Nanobody variants against LC3C

Target, microtubule-associated protein 1 light chain 3 gamma (LC3C) from Osteoglossocephalai: MAPFEKSMEMMPFKQRKCLATRKDEVCSIRSKFPNKLPVIVERYIREKTLPLLDKTKFLVPSELTLGQFLCLLRNKIALDSSQTLFLLVAEKSMSCMSSSMGDIYSHHRDADGFLYITYASQEVFGAPQLAARLPS

Starting binder, a 120-residue nanobody: EVQLVESGGGVVQPGRSLRLSCAASGFTYDNYEDHWVRQAPGKGLEWIGWINSGGNTNYNPSLKSLVTISRDDSTNTLYLQMNSLRAEDTAIYYCARGDRVSDLLYFGYWGKGTLVTVSS

A model of the two together, with the target as the first chain:
């Protein structure tokens, strides 16, 4: 078993790159696309059925709604698309579908400047913050 | 500079067919997916399907028997053929394009939509 190598390949973006690098990437993106929002979309680390996206970085206009974003993203994620798809923003369940990505970004962006979204095929927030009541 | 413009909407009687068009201009990337999406009054967005730059298509299973998506590369125009229209097909129909920009996927290209009203 080579869990270290698997772990590195599946590591969240924030754990694969240091803060300074992530901030530099956001700075570069904003320089090239000043009116667009940088978003990281990642599969839930324990997800077993949905595929990995081939790219994790997305660039969205602030007026794009969460519903518009999800509508297109579903087709990148669920190849056998009868499955329920859950999105987590800032580790919370989905925001209102009519919310603009600009509003979501302003409220939930990370300190590095990216907005982070996680997807899963099953509810990952229904357990008590028990996972979170574990000594965190 | 980059534009997607839908046309062909209007009032149509139930049972009829309608073809919508989406003219694309100003694009510089050749690796893309073109989507049709609709929004009925008081409802959320409903994805209809896509066609990619290679000509492959994929459809919402609930609509697959009712719609056909095609492209004319010579005019850079996307089409949505809809058959046997019903009142519940009343919606604003949008086209959208996702381009690959460097190592990013950009979801910022959406048309303004064209209204289809199915009414007697």
């Amino acid at each position: 078993m080579a869990p270290f190598e698997k772990s590195m390949e599946m590591m969240p973006f924030k754990q694969r790159k240091c803060l300074a690098t992530r901030k530099d990437e956001v700075c570069s993106i904003r320089s090239k696309f000043p009116n667009k929002l940088p978003v990281i979309v990642e599969r839930y680390i324990r997800e077993k059925t949905l595929p990995l996206l081939d790219k994790t970085k997305f660039l969205v206009p602030s007026e794009l709604t969460l519903g518009q974003f999800l509508c297109l993203l579903r087709n990148k994620i669920a190849l056998d698309s009868s499955q329920t798809l859950f999105l987590l923003v800032a580790e919370k369940s989905m925001s209102c579908m009519s919310s603009s990505m600009g509003d979501i970004y302003s409220h939930h962006r990370d300190a590095d400047g990216f907005l982070y979204i996680t997807y899963a095929s099953q509810e990952v927030f229904g357990a008590p913050q028990l996972a979170a009541r574990l000594p965190s | 500079e980059v534009q997607l413009v839908e046309s062909g909407g209007g009032v149509v009687q139930p049972g009829r067919s309608l073809r919508l068009s989406c003219a694309a201009s100003g694009f510089t990337y050749d690796n893309y997916e073109d989507h049709w999406v609709r929004q009925a009054p008081g409802k959320g967005l409903e994805w209809i399907g896509w066609i990619n730059s290679g000509g492959n298509t994929n459809y919402n299973p609930s609509l697959k028997s009712l719609v056909t998506i095609s492209r004319d590369d010579s005019t850079n125009t996307l089409y949505l053929q809809m058959n046997s229209l019903r009142a519940e097909d009343t919606a604003i129909y949008y086209c959208a394009r996702g381009d690959r920009v460097s190592d990013l996927l950009y979801f910022g290209y959406w048309g303004k939509g064209t209204l289809v009203t199915v009414s007697s």

The site on the target combines a strand (Lys57 to Val60), a helix (Gly67 to Lys76) and nearby loops. Hydrophobic residues, including Phe33, Phe58, Leu59 and Leu72, lie among lysines 36, 55, 57 and 76. The binder's CDR3 runs along the strand, while CDR1, CDR2 and the framework meet the helix. Numbering is sequential along each chain and follows no antibody scheme.

Each trial makes a change to the reference, the best design so far. All structures and effects are model-based predictions, untested by experiment.

Trial 1. W50N replaces a CDR2 tryptophan that rests against target Asn75. In silico, the change should leave affinity about where it is. Asn50 only grazes Asn75, which suggests that the large ring contributes little. The starting design remains the reference.

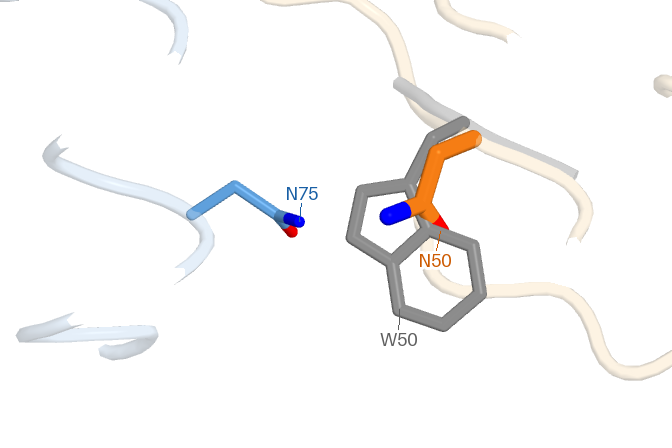
W50N beside target Asn75, with the old side chain in gray, the new one in orange and the target in blue. Here and below, any dashes link polar atoms that lie close in one sampled model; a bond that most other predictions lack is treated as absent in the text.

Trial 2. A96F enlarges an alanine at the base of CDR3 that just reaches target Leu72. In simulations of the complex, the variant is predicted to bind far less favorably than the reference. No reliable binding arrangement emerges, possibly because there is no room for a phenyl ring. Ala96 stays.

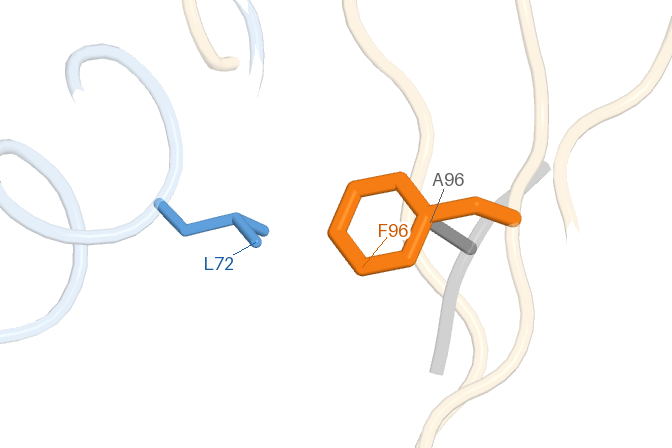
A96F, shown with target Leu72.

Trial 3. E33I replaces a CDR1 glutamate that forms a salt bridge with target Lys76. Carrying E33I, the modelled complex appears less stable than the reference. The variant cannot be placed with confidence, but loss of the charge pair is a plausible cause. Glu33 is kept.

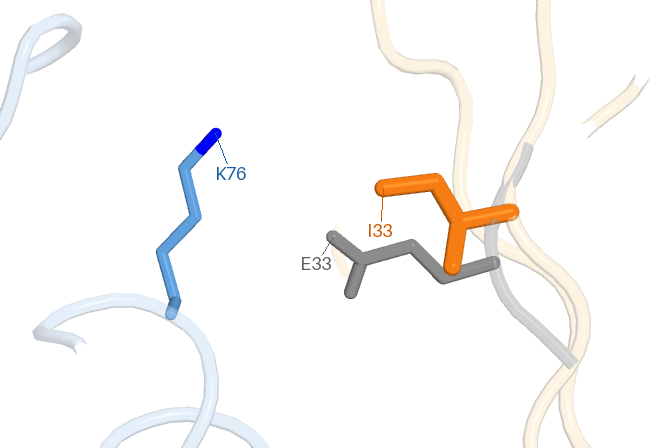
E33I, shown with target Lys76.

Trial 4. G98L adds a side chain at a CDR3 position with no lasting target contact. After G98L, the binder is predicted to hold the target more tightly than the reference does. Leu98 lies against target Leu72 and Lys76, probably filling space beside the helix with nonpolar surface. This variant becomes the reference.

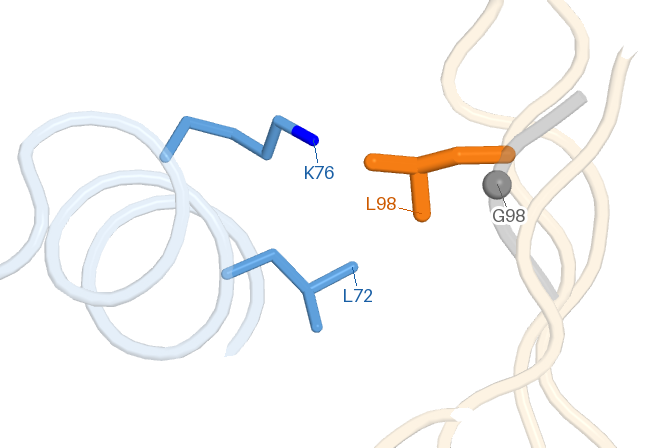
G98L with target Leu72 and Lys76.

Trial 5. F107V shrinks a CDR3 phenylalanine that contacts target Phe58, Val60, Leu64, Phe69 and Leu72 and shares a backbone hydrogen bond with Leu59. For this binder, the computed association is on par with the reference. Val107 instead meets target Phe33, Lys36 and Leu59. Binder Leu104 leaves target Lys57, but binder Glu1, Val101 and Tyr106 pick up target Lys36, Phe33 and Lys76, respectively, which may offset the lost packing. The change is not adopted.

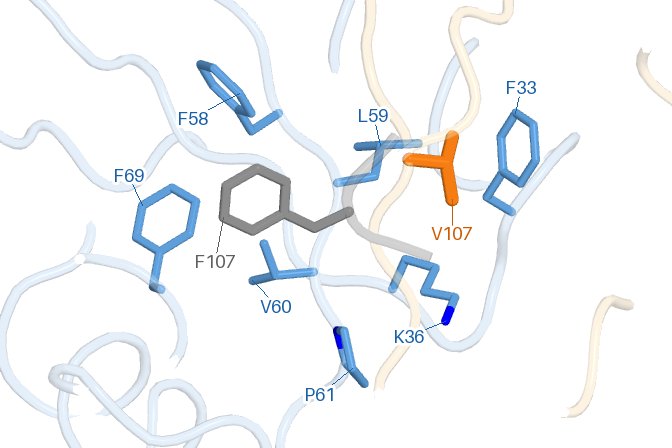
F107V among target Phe33, Lys36, Phe58, Leu59, Val60 and Phe69.

Trial 6. H35Q replaces a CDR1 histidine that sits against target Leu72. If tested, it should come out behind the reference. Gln35 hydrogen-bonds to the backbone of target Cys71, and the binder shifts. Some contacts form, but binder Trp47, Leu104 and Trp110 lose target Asn75, Lys57 and Leu72, respectively. His35, which is kept, may help seat the binder on the helix.

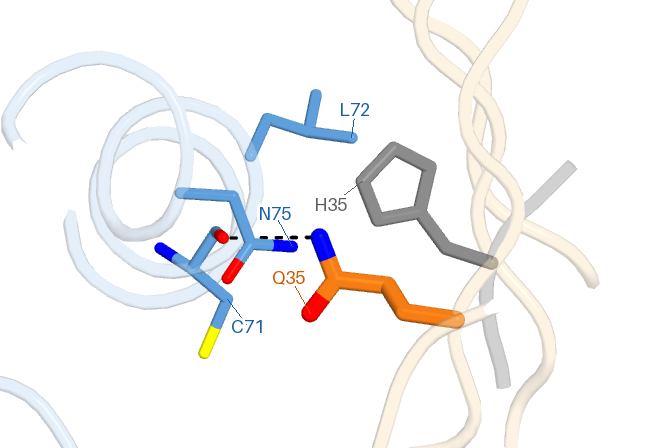
H35Q near target Cys71, Leu72 and Asn75.

Trial 7. D103Y replaces a CDR3 aspartate salt-bridged to target Lys57. In silico, D103Y should lower affinity. Tyr103 still lies against Lys57, but a neutral ring is probably a poor substitute for an opposite charge. Asp103 stays.

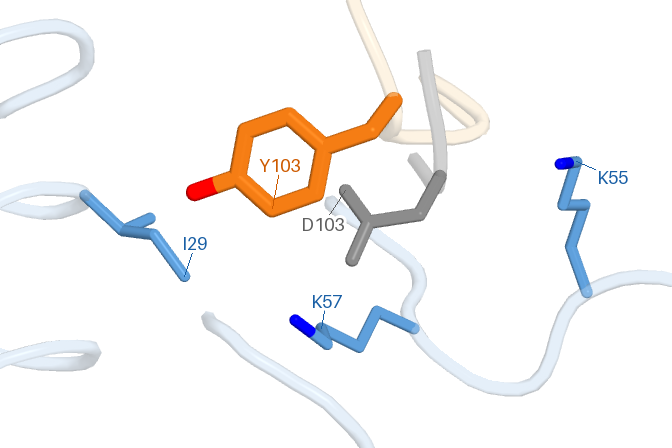
D103Y with target Ile29, Lys55 and Lys57.

Trial 8. H35S puts a small polar residue in place of the CDR1 histidine touching target Leu72. In simulations, the variant is predicted to bind less favorably than the reference. Ser35 makes no consistent contact, and the binder shifts again, with Trp50 taking over target Asn75 from binder Trp47. This fits a positioning role for His35, which is retained.

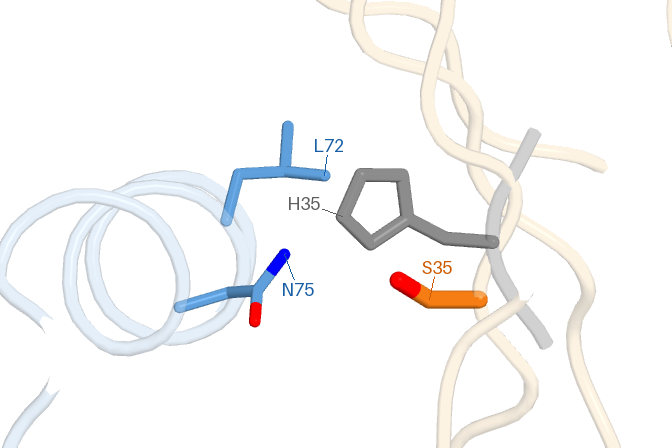
H35S near target Leu72 and Asn75.

Trial 9. R100E reverses the charge of a CDR3 arginine that pairs with target Asp54 and lies near the positive Lys76. For the binder carrying R100E, association is predicted to be favored over the reference. Glu100 contacts target Lys55 and forms a salt bridge with Lys76. Binder Phe107 gains a backbone hydrogen bond to target Lys36, and binder Tyr109 reaches target Pro61 and Glu63. Relief of repulsion near the lysines is a likely reason. G98L/R100E becomes the reference.

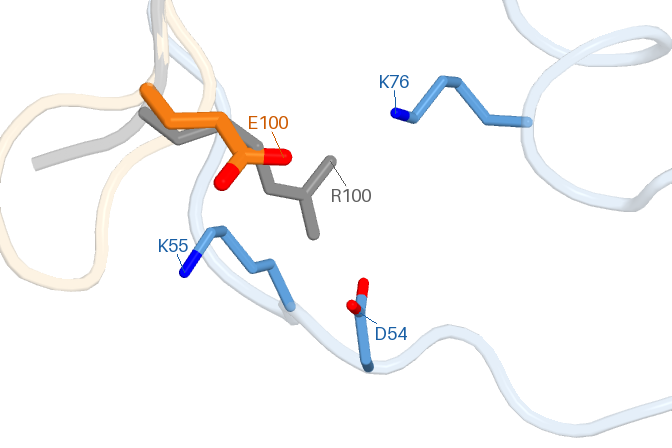
R100E with target Asp54, Lys55 and Lys76.

Trial 10. D103Y is now made in the new reference, where Asp103 still pairs with target Lys57. Carrying it, the modelled complex appears less stable than the reference. Tyr103 only brushes target Lys55, binder Glu100 switches its salt bridge from target Lys76 to Lys55, and binder Ser102 and Leu105 lose contacts. The aspartate seems to anchor this stretch of CDR3, and it stays.

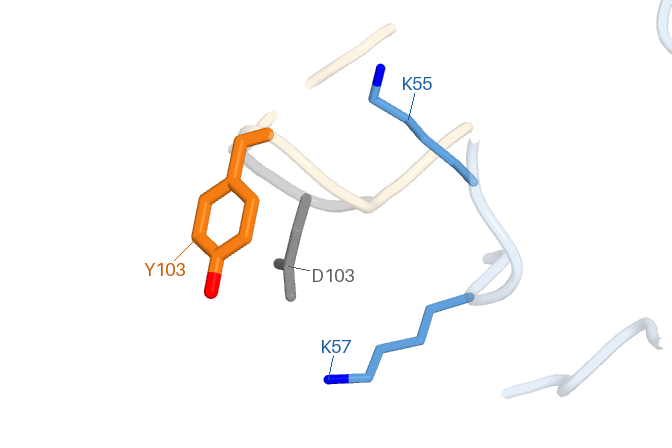
D103Y beside target Lys55 and Lys57.

Trial 11. L98R replaces the CDR3 leucine lying against target Leu72 and Lys76. After L98R, the binder is expected to hold on far more loosely than the reference does. Arg98 loses Leu72 and sets its positive charge beside Lys76, whose salt bridge to binder Glu33 disappears. Repulsion and lost hydrophobic contact probably both contribute. Leu98 is kept.

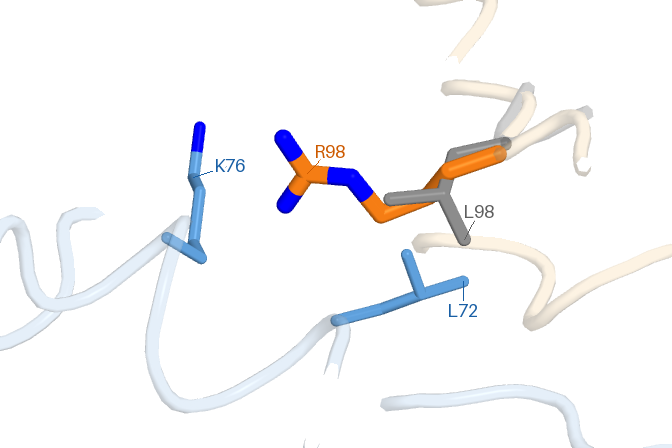
L98R with target Leu72 and Lys76.

Trial 12. F107R puts a charge where the CDR3 phenylalanine meets the target's hydrophobic patch around Phe58 and Phe69 and makes backbone hydrogen bonds to Lys36 and Leu59. If tested, it should rank behind the reference. Arg107 touches only Leu59, and binder Glu100 and Ser102 lose their polar links to target Lys76 and Lys55. Since valine is tolerated in an earlier reference, the charge is a likelier cause than the missing ring. Phe107 stays.

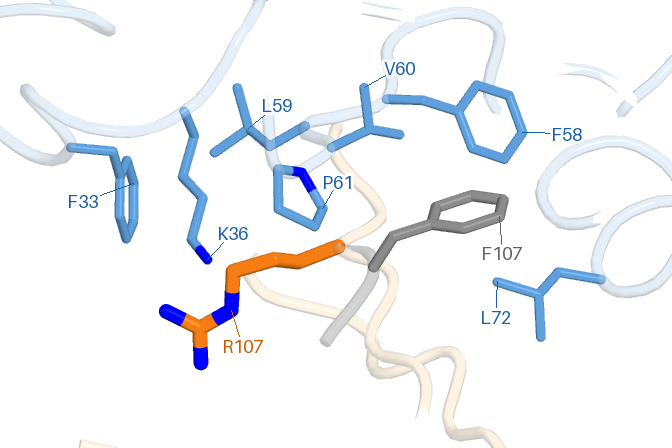
F107R among target Phe33, Lys36, Phe58, Leu59, Val60 and Leu72.

Trial 13. L104R replaces a CDR3 leucine resting on target Lys57 and Leu59. In silico, the change should reduce affinity. Arg104 keeps both neighbors, but binder Leu98 loses target Leu72, and binder Tyr106 and Phe107 lose contacts with target Lys36. A positive charge near Lys57 may unsettle the loop. The reference is unchanged.

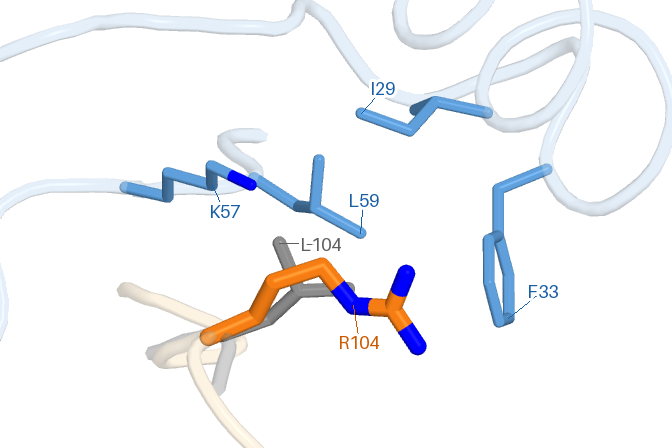
L104R with target Ile29, Phe33, Lys57 and Leu59.

Trial 14. H35Y enlarges the CDR1 histidine, which now touches target Leu72 and Asn75. From simulations, the variant is expected to bind less favorably than the reference. Tyr35 keeps both contacts, but binder Trp50, Leu98 and Glu100 lose their interactions with target Asn75, Leu72 and Lys76, respectively. With glutamine and serine also behind, histidine's size and shape seem to suit this spot, and it stays.

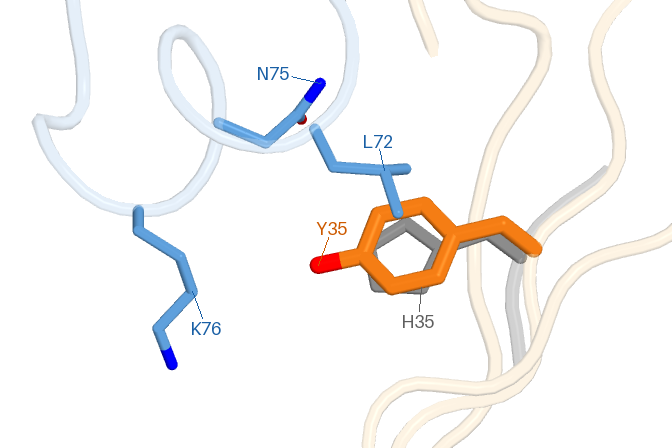
H35Y near target Leu72, Asn75 and Lys76.

Trial 15. Y106I replaces a CDR3 tyrosine in contact with target Phe33, Lys36 and Leu59. Carrying Y106I, the modelled complex appears more stable than the reference. Ile106 keeps Phe33 and Leu59 but not Lys36, and binder Leu104 loses target Leu59. These contacts do not explain the gain, though a compact nonpolar side chain may fit better. G98L/R100E/Y106I becomes the reference.

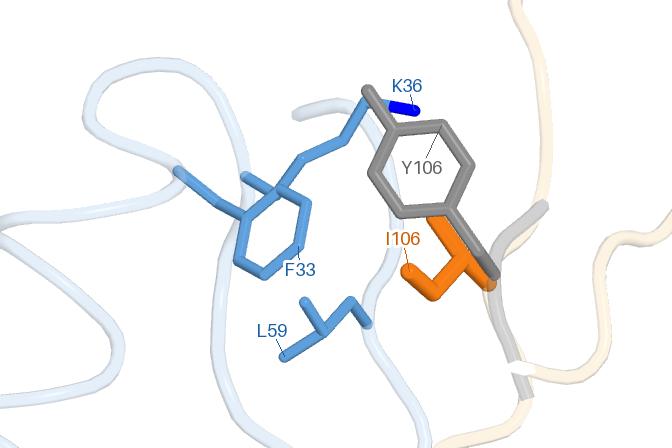
Y106I with target Phe33, Lys36 and Leu59.

Trial 16. E100A trims the CDR3 glutamate that contacts target Lys55 and pairs with Lys76. After E100A, the binder is predicted to hold on about as tightly as the reference does. Ala100 scarcely reaches Lys55 and has no salt bridge, so the benefit of R100E probably comes mostly from removing arginine. The change is not carried forward.

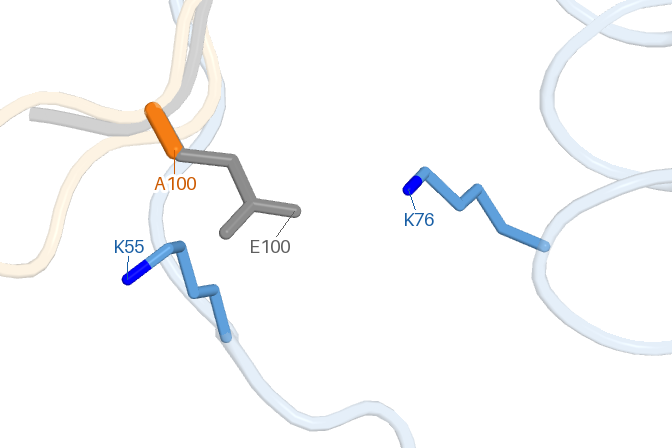
E100A beside target Lys55 and Lys76.

The best design overall is G98L/R100E/Y106I, predicted to bind far better than the start and modelled with a confident interface.

Final sequence: EVQLVESGGGVVQPGRSLRLSCAASGFTYDNYEDHWVRQAPGKGLEWIGWINSGGNTNYNPSLKSLVTISRDDSTNTLYLQMNSLRAEDTAIYYCARLDEVSDLLIFGYWGKGTLVTVSS

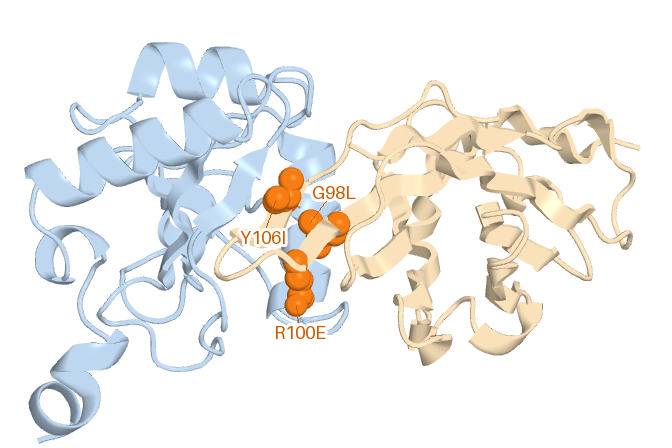
The whole final complex, with the target in pale blue, the binder in pale orange and the G98L/R100E/Y106I side chains as orange spheres.

The predictions favor a binder whose CDR3 pairs with the target strand through the backbone of residues 105 and 107 and offers hydrophobic side chains from 104 to 107. Isoleucine does better than tyrosine at 106, and valine can stand in for phenylalanine at 107. Against the target helix, they favor binder Leu98, His35 and a small residue at 96, alongside framework contacts from Val37, Leu45, Trp47 and Trp110, which no trial varies. Acidic residues at binder 33 and 103 suit target Lys76 and Lys57, while binder position 100 accepts glutamate or alanine and position 50 tryptophan or asparagine. The predictions argue against arginine at binder 98, 100, 104 or 107 on this lysine-rich surface, a bulky ring at 96, and giving up Glu33, His35 or Asp103.